Student: How does a small protein grip a helical surface where greasy side chains lie among charged ones? The target is an Hpt domain-containing protein from Fournierella sp.: MSENNYEALLGCGFDPKEALERFMNNQALLEKFLGKFLEDPTYSALCGAMERSDSAEAFRCVHTIKGVAGNLALHGLYDAACRLTETLRGAQSMEQAEQRGAGAAFDALCKQYTDTCDAIKSCIER

The starting minibinder has 63 residues: DDDDDEESPELFQRSAEVMLRWFREIVGDNELPILKAMLKNMPLSKFMRKAIKEYIKEQEAKQ

A model of the two together, with the target as the first chain:
Amino acid sequence: MSENNYEALLGCGFDPKEALERFMNNQALLEKFLGKFLEDPTYSALCGAMERSDSAEAFRCVHTIKGVAGNLALHGLYDAACRLTETLRGAQSMEQAEQRGAGAAFDALCKQYTDTCDAIKSCIER
Amino acid sequence: DDDDDEESPELFQRSAEVMLRWFREIVGDNELPILKAMLKNMPLSKFMRKAIKEYIKEQEAKQ
Repeated sequence: MSENNYEALLGCGFDPKEALERFMNNQALLEKFLGKFLEDPTYSALCGAMERSDSAEAFRCVHTIKGVAGNLALHGLYDAACRLTETLRGAQSMEQAEQRGAGAAFDALCKQYTDTCDAIKSCIER
Repeated sequence: DDDDDEESPELFQRSAEVMLRWFREIVGDNELPILKAMLKNMPLSKFMRKAIKEYIKEQEAKQ
């Protein structure tokens, strides 16, 4: 296995050994899933839900991002998604979620998502 | 370990649906046999194993 293939992603907390084990040690398969992650509309949906103050939909979107990031061993994004998830859990309004820190947690998630996507492109597009 | 004892099946289902859609798009027409082979032969995460089992159950129920 070539650790150099994933060097950009290591800075985002990606664990290539863990990820490959989950994907049958099949590098081509793993990279196809990382490519699908780049195309996935869930992040856009989260951003839209946050913009229109729909805390229930934002919660569902970020919980989805959490699950996907966990399965791909994208631990930096996973941790940021966990934090936003908890500010939104059971919130009756976006105002309540903001009082719990949803704004800062969302900003951190957006940075992690952007950095993770850039790192994925660097690894699979050469 | 991110197992939330409080998570509803419906919430868990959304992330599983994303991953299963990607499996289908990557593996094409043979998705159910490939998914069954993965359950039988591979070390899958708890999350992925549950998601695949529920998807197969749903698809077979549509017969």

Tutor: It has to cover nonpolar surface without stranding polar groups away from water. The structures and outcomes we discuss are computed rather than measured, so real binding may differ.

Student: True or false: with Glu7Gln, Arg14Gln and Pro43Asn, the binder no longer binds as well as the start.

Tutor: False; it is predicted to bind about as well. The start has no reliable placement on the target. Here, binder Gln14 only grazes target Arg60 and Thr64, and Asn43 brushes target Glu21 and Arg22. The start remains the running best.

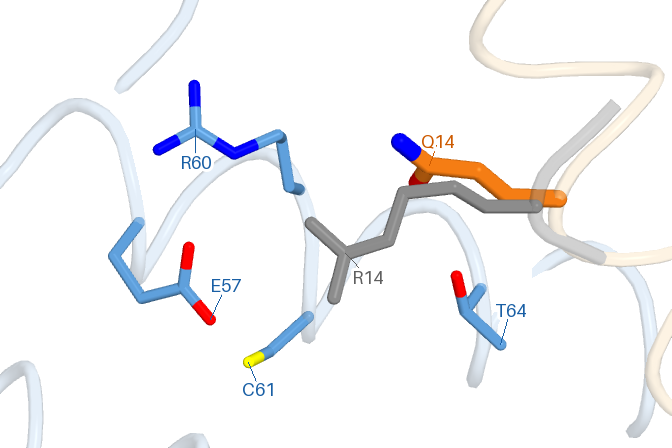
Arg14Gln near target Glu57, Arg60 and Thr64, with the old side chain gray, the new one orange and target residues blue. Each close-up shows one of several predicted models, with close polar atoms joined by dashes; a bond that most other predictions lack is treated as absent in the text.

Student: What's the likely effect of Asp2Ser, Ser15Thr, Phe23Gln and Glu25Tyr?

Tutor: Likely a loss in binding. Neither design docks convincingly, so contacts cannot explain it.

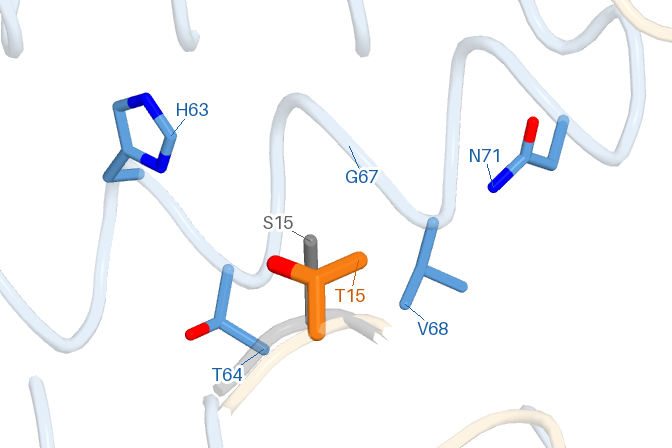
Ser15Thr near target His63, Thr64 and Gly67.

Student: Any binding penalty from Glu7Phe, Met42Ile and Leu44Met?

Tutor: None predicted, and no bonus either. The placement stays uncertain, and the changes are dropped.

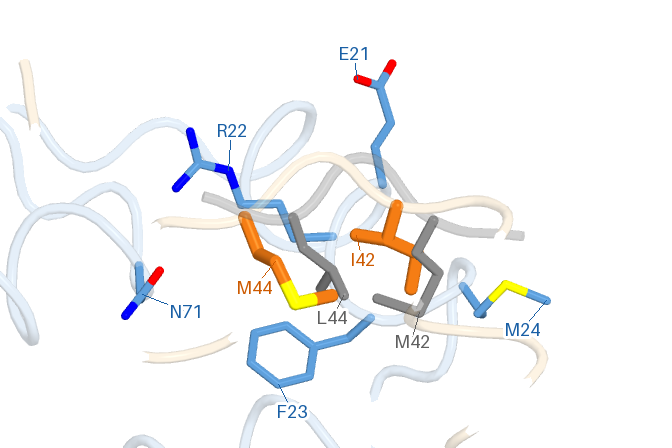
Met42Ile and Leu44Met near target Arg22, Phe23 and Met24, with the old binder laid onto the new pose.

Student: Were the binder to carry Asp2Met and Trp22Tyr, how would it fare?

Tutor: Likely on par with the start, and still without a clear way to dock.

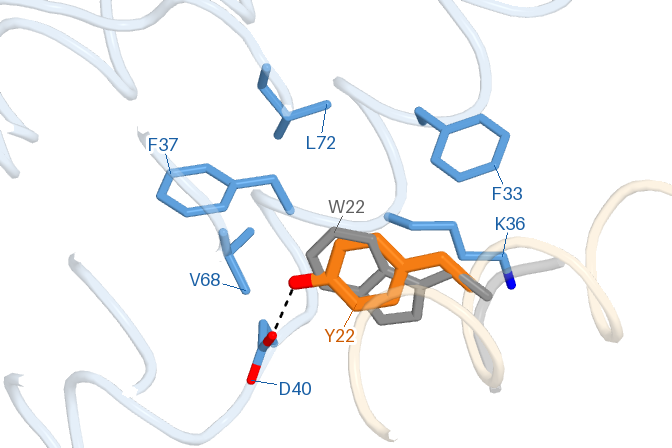
Trp22Tyr near target Phe33, Phe37 and Asp40.

Student: Is the Met42Ala and Lys57Ala variant a tighter or a looser binder?

Tutor: Tighter, by prediction, and it becomes the running best. Binder Ala42, in a loop, lightly touches target Glu21, Arg22 and Met24, while Ala57 in the binder's third helix has no lasting contact. A smaller residue 42 may let the loop settle, but neither change is tested alone.

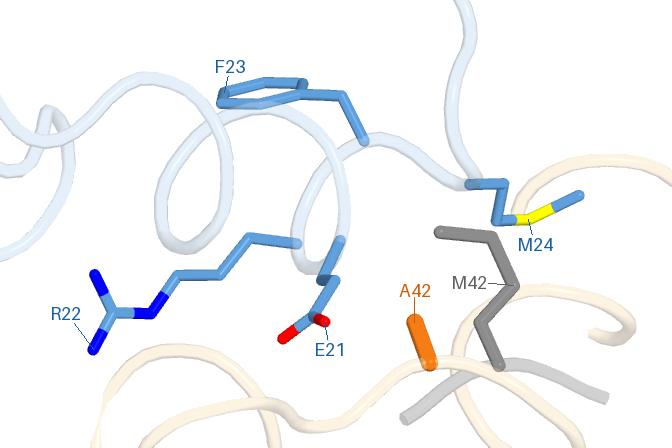
Met42Ala near target Glu21, Arg22 and Met24.

Student: True or false: Leu11Phe with Ala37Met binds less well than the running best.

Tutor: False; expected binding is similar, so neither is kept. Binder Phe11 adds target Arg60 to leucine's contacts with Phe59 and His63, and binder Met37 leans more fully on target Met24, without evident benefit.

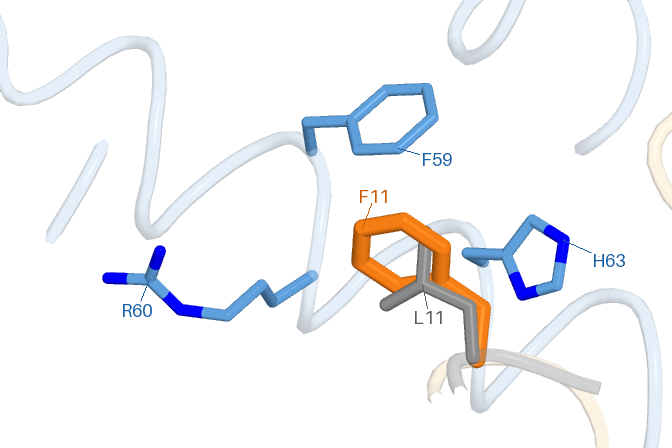
Leu11Phe near target Phe59, Arg60 and His63.

Student: What's the likely effect of Ser15Gln?

Tutor: Likely a gain in binding, and it is carried forward. In the binder's first helix, serine rests against target Thr64 and Gly67. Glutamine instead hydrogen-bonds to target His63, including its backbone. Its longer reach probably explains the gain, though other contacts shift: binder Arg14 gains a salt bridge to target Glu57, while binder Val18 and Met19 lose some packing.

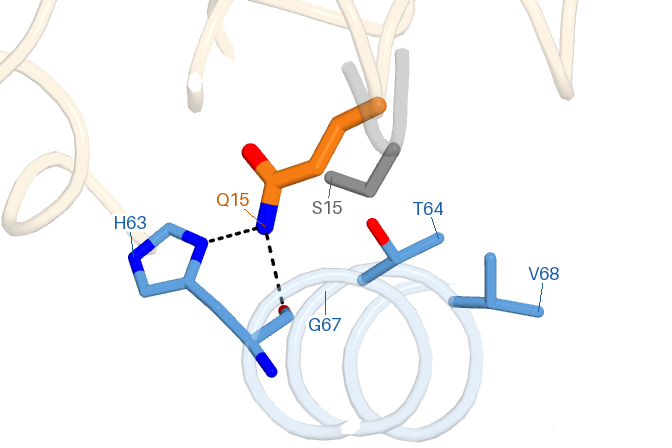
Ser15Gln near target His63, Thr64 and Gly67.

Student: Any binding penalty from Asp2Leu, Trp22Tyr, Ile26Val and Ile34Thr?

Tutor: None; it's a predicted bonus, and all four stay. Binder Leu2 lies against target Gly70, Asn71 and Tyr78, where aspartate only skims Tyr78. In the binder's second helix, Thr34 trades isoleucine's contact with target Met24 for a hydrogen bond to target Asn26. Binder Tyr22 and Val26 keep their predecessors' partners. The new contacts may be what helps, but no single change can take the credit.

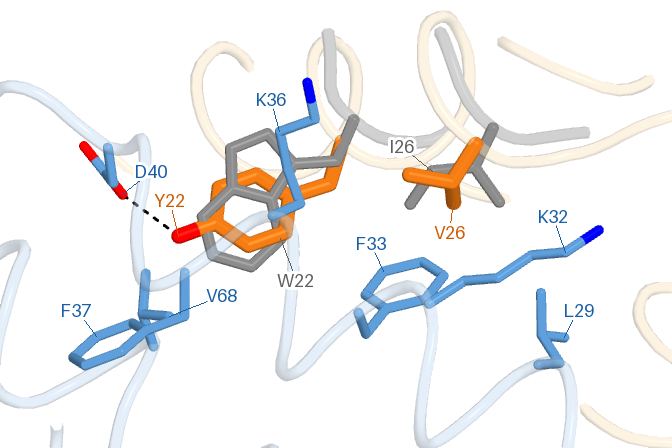
Trp22Tyr and Ile26Val near target Lys32, Phe33, Lys36 and Asp40.

Student: Were the binder to carry Tyr22Ser, Val26Gly and Pro43Gln, how would it fare?

Tutor: Likely worse than the running best. Binder Tyr22 nestles among target Phe33, Lys36, Phe37 and Val68 and hydrogen-bonds to Asp40; serine reaches only Phe33 and Lys36. Binder Gly26 loses valine's packing, while Gln43 preserves a backbone hydrogen bond to target Arg22. The small residues probably leave the aromatic patch underfilled.

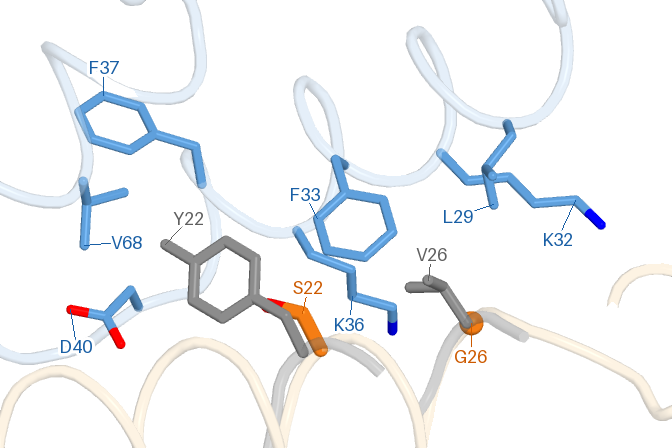
Tyr22Ser and Val26Gly near target Phe33, Lys36, Phe37 and Asp40.

Student: Is the Glu6Val and Ser8Asn variant tighter or looser?

Tutor: Neither; modelled affinity roughly matches the running best, which stands. Neither new loop residue holds onto the target, and binder Asp5 takes over from Glu7 at target His63.

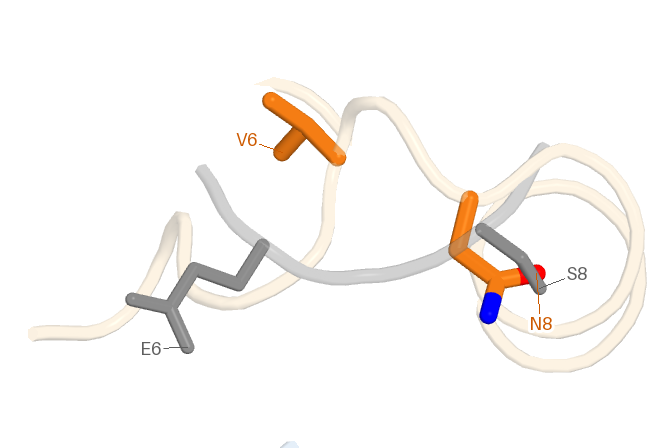
Glu6Val and Ser8Asn, with the old binder laid onto the new pose and no target residue close enough to draw.

Student: True or false: Glu31Leu, Leu44Pro and Met48Gln weaken binding.

Tutor: True, and the predicted loss is large. Binder residue 31 loses its salt bridge to target Lys32, and residue 44 its contact with target Arg22. Binder Gln48 hydrogen-bonds to target Asn71 but gives up methionine's packing there and on target Phe23. Any of these could contribute.

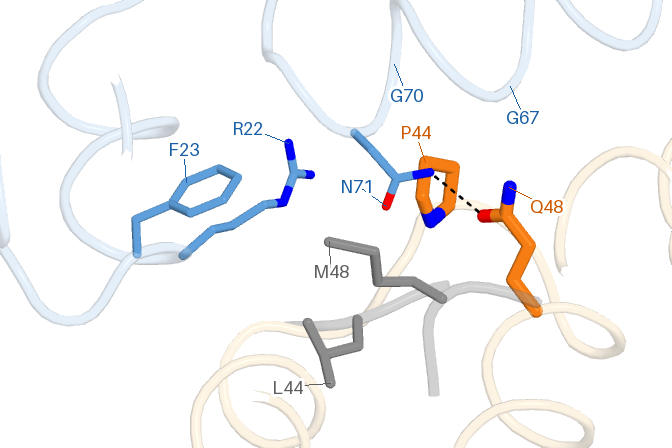
Met48Gln and Leu44Pro near target Arg22, Phe23 and Asn71.

Student: What's the likely effect of Glu31Leu with Met38Lys?

Tutor: Likely a loss in binding. The bridge to target Lys32 disappears again. Binder Lys38 still touches target Met24 and hydrogen-bonds to the backbone of target Arg22, but abandons Phe23, whose ring presumably suits methionine better.

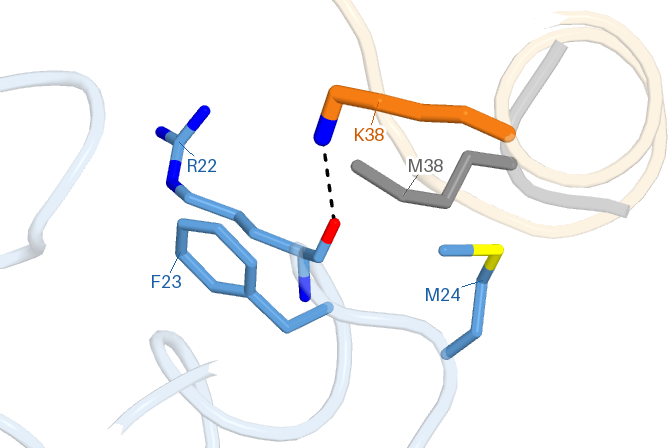
Met38Lys near target Arg22, Phe23 and Met24.

Student: Any binding penalty from Tyr22Glu and Glu25Asp?

Tutor: Yes, a large predicted penalty, and the binder no longer docks reliably. In the running best, Tyr22 covers the target's aromatic patch and Glu25 pairs with target Lys36. Glutamate at 22 would put a negative charge beside greasy rings and target Asp40, a plausible cause, though it isn't isolated.

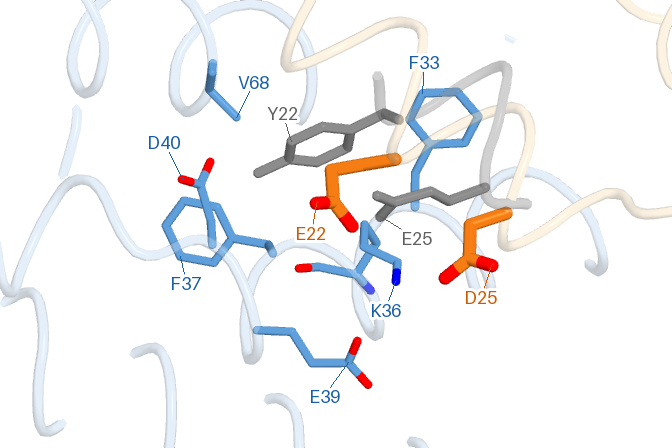
Tyr22Glu and Glu25Asp near target Phe33, Lys36 and Asp40, with the variant laid onto the earlier design's pose.

Student: Were the binder to carry Gly28Lys, how would it fare?

Tutor: Likely on par with the running best, so glycine stays. This loop position goes from no stable contact to merely grazing target Lys32.

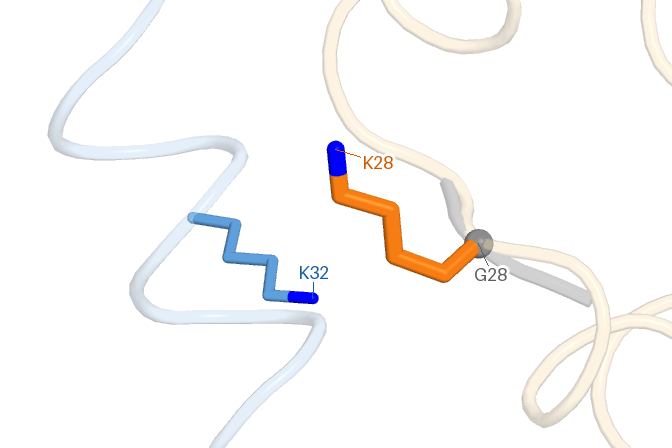
Gly28Lys near target Lys32.

Student: Is the Phe23Leu, Glu25Asp and Ala37Lys variant tighter or looser?

Tutor: Tighter, as computed, making it the running best. Binder Leu23 still meets target Phe33, Asp25 retains the bridge to target Lys36, and Lys37 stays on target Met24, so these contacts don't explain the gain. Elsewhere, binder Phe47 gains target Asn71 and Met48 moves from target Phe23 to Phe33, which binder Met19 leaves. Tolerance of Glu25Asp here also points to Tyr22Glu as the earlier problem.

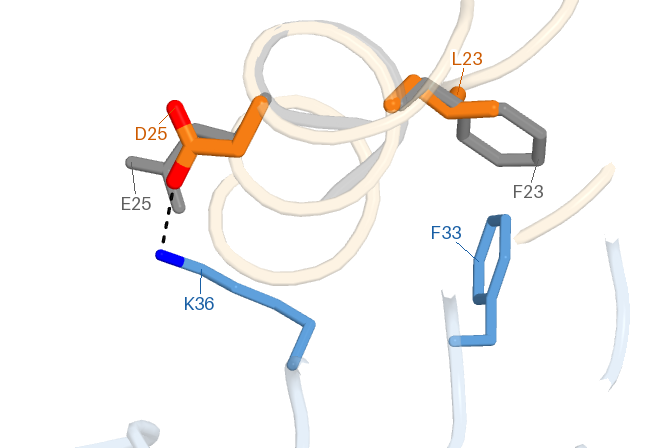
Glu25Asp and Phe23Leu near target Phe33 and Lys36.

Student: True or false: with Glu7Asn, Gln15Glu and Val18Thr, binding falls below the running best.

Tutor: True, it is expected to bind less well. Binder Glu15 still hydrogen-bonds to target His63 but loses the backbone bond and packing, perhaps because glutamate lacks glutamine's hydrogen donor. Binder Asn7 also bonds to His63, and Thr18 keeps valine's contact with target Thr64. Position 15 is the suspect, though not proven.

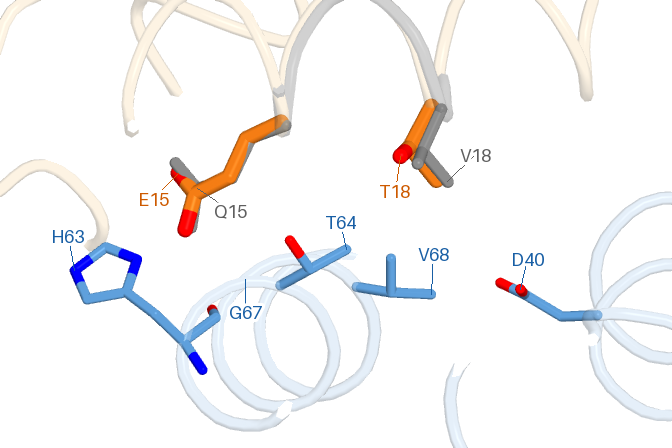
Gln15Glu and Val18Thr near target His63 and Thr64.

Student: What's the likely effect of Glu10Lys, Glu31Lys and Phe47Met?

Tutor: Likely a loss in binding. The charge reversals remove salt bridges to target Arg60 and Lys32, respectively, and those positive residues may repel the lysines. Binder Met47 keeps target Gly67 but swaps Asn71 for Val68, which could also matter.

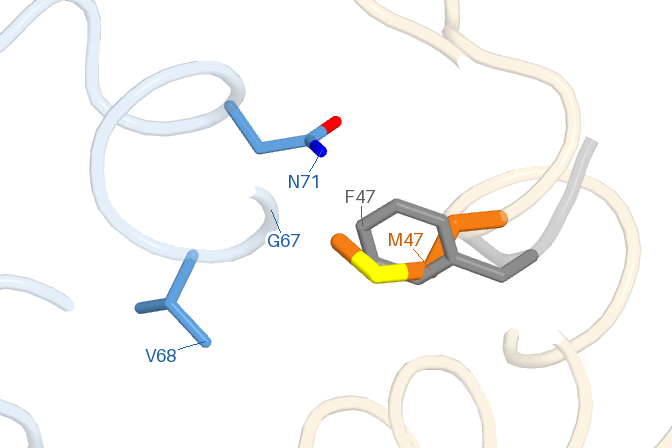
Phe47Met near target Gly67, Val68 and Asn71.

Student: Which design comes out best overall?

Tutor: The one carrying Asp2Leu, Ser15Gln, Trp22Tyr, Phe23Leu, Glu25Asp, Ile26Val, Ile34Thr, Ala37Lys, Met42Ala and Lys57Ala. It has a confidently modelled interface and is predicted to bind far better than the start: DLDDDEESPELFQRQAEVMLRYLRDVVGDNELPTLKKMLKNAPLSKFMRKAIKEYIAEQEAKQ

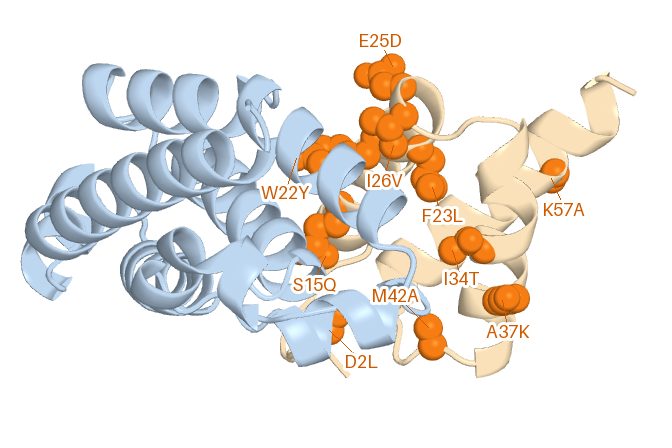
The final complex, with the target pale blue, the binder pale orange and side chains that differ from the start as orange spheres.

Student: So what does this target want from a binder?

Tutor: On the binder's first helix, the predictions favor glutamine at 15 for target His63, the only gain traced to a single change. They also favor an aromatic hydrogen donor at 22, spanning target Phe33, Phe37 and Asp40, with nonpolar support at binder positions 23 and 26.

Nonpolar residues at binder positions 2, 38, 44, 47 and 48 cover the surface around target Arg22, Phe23, Phe33 and Asn71. A small residue seems to suit binder position 42, and threonine at 34 offers a hydroxyl to target Asn26. Acids at binder positions 10, 25 and 31 pair with target Arg60, Lys36 and Lys32.

With the caution that these changes come in groups, the predictions disfavor shrinking 22 and 26 to serine and glycine, charging 15, 22 or 38, putting proline at 44 with glutamine at 48, and removing the acids at 10 and 31.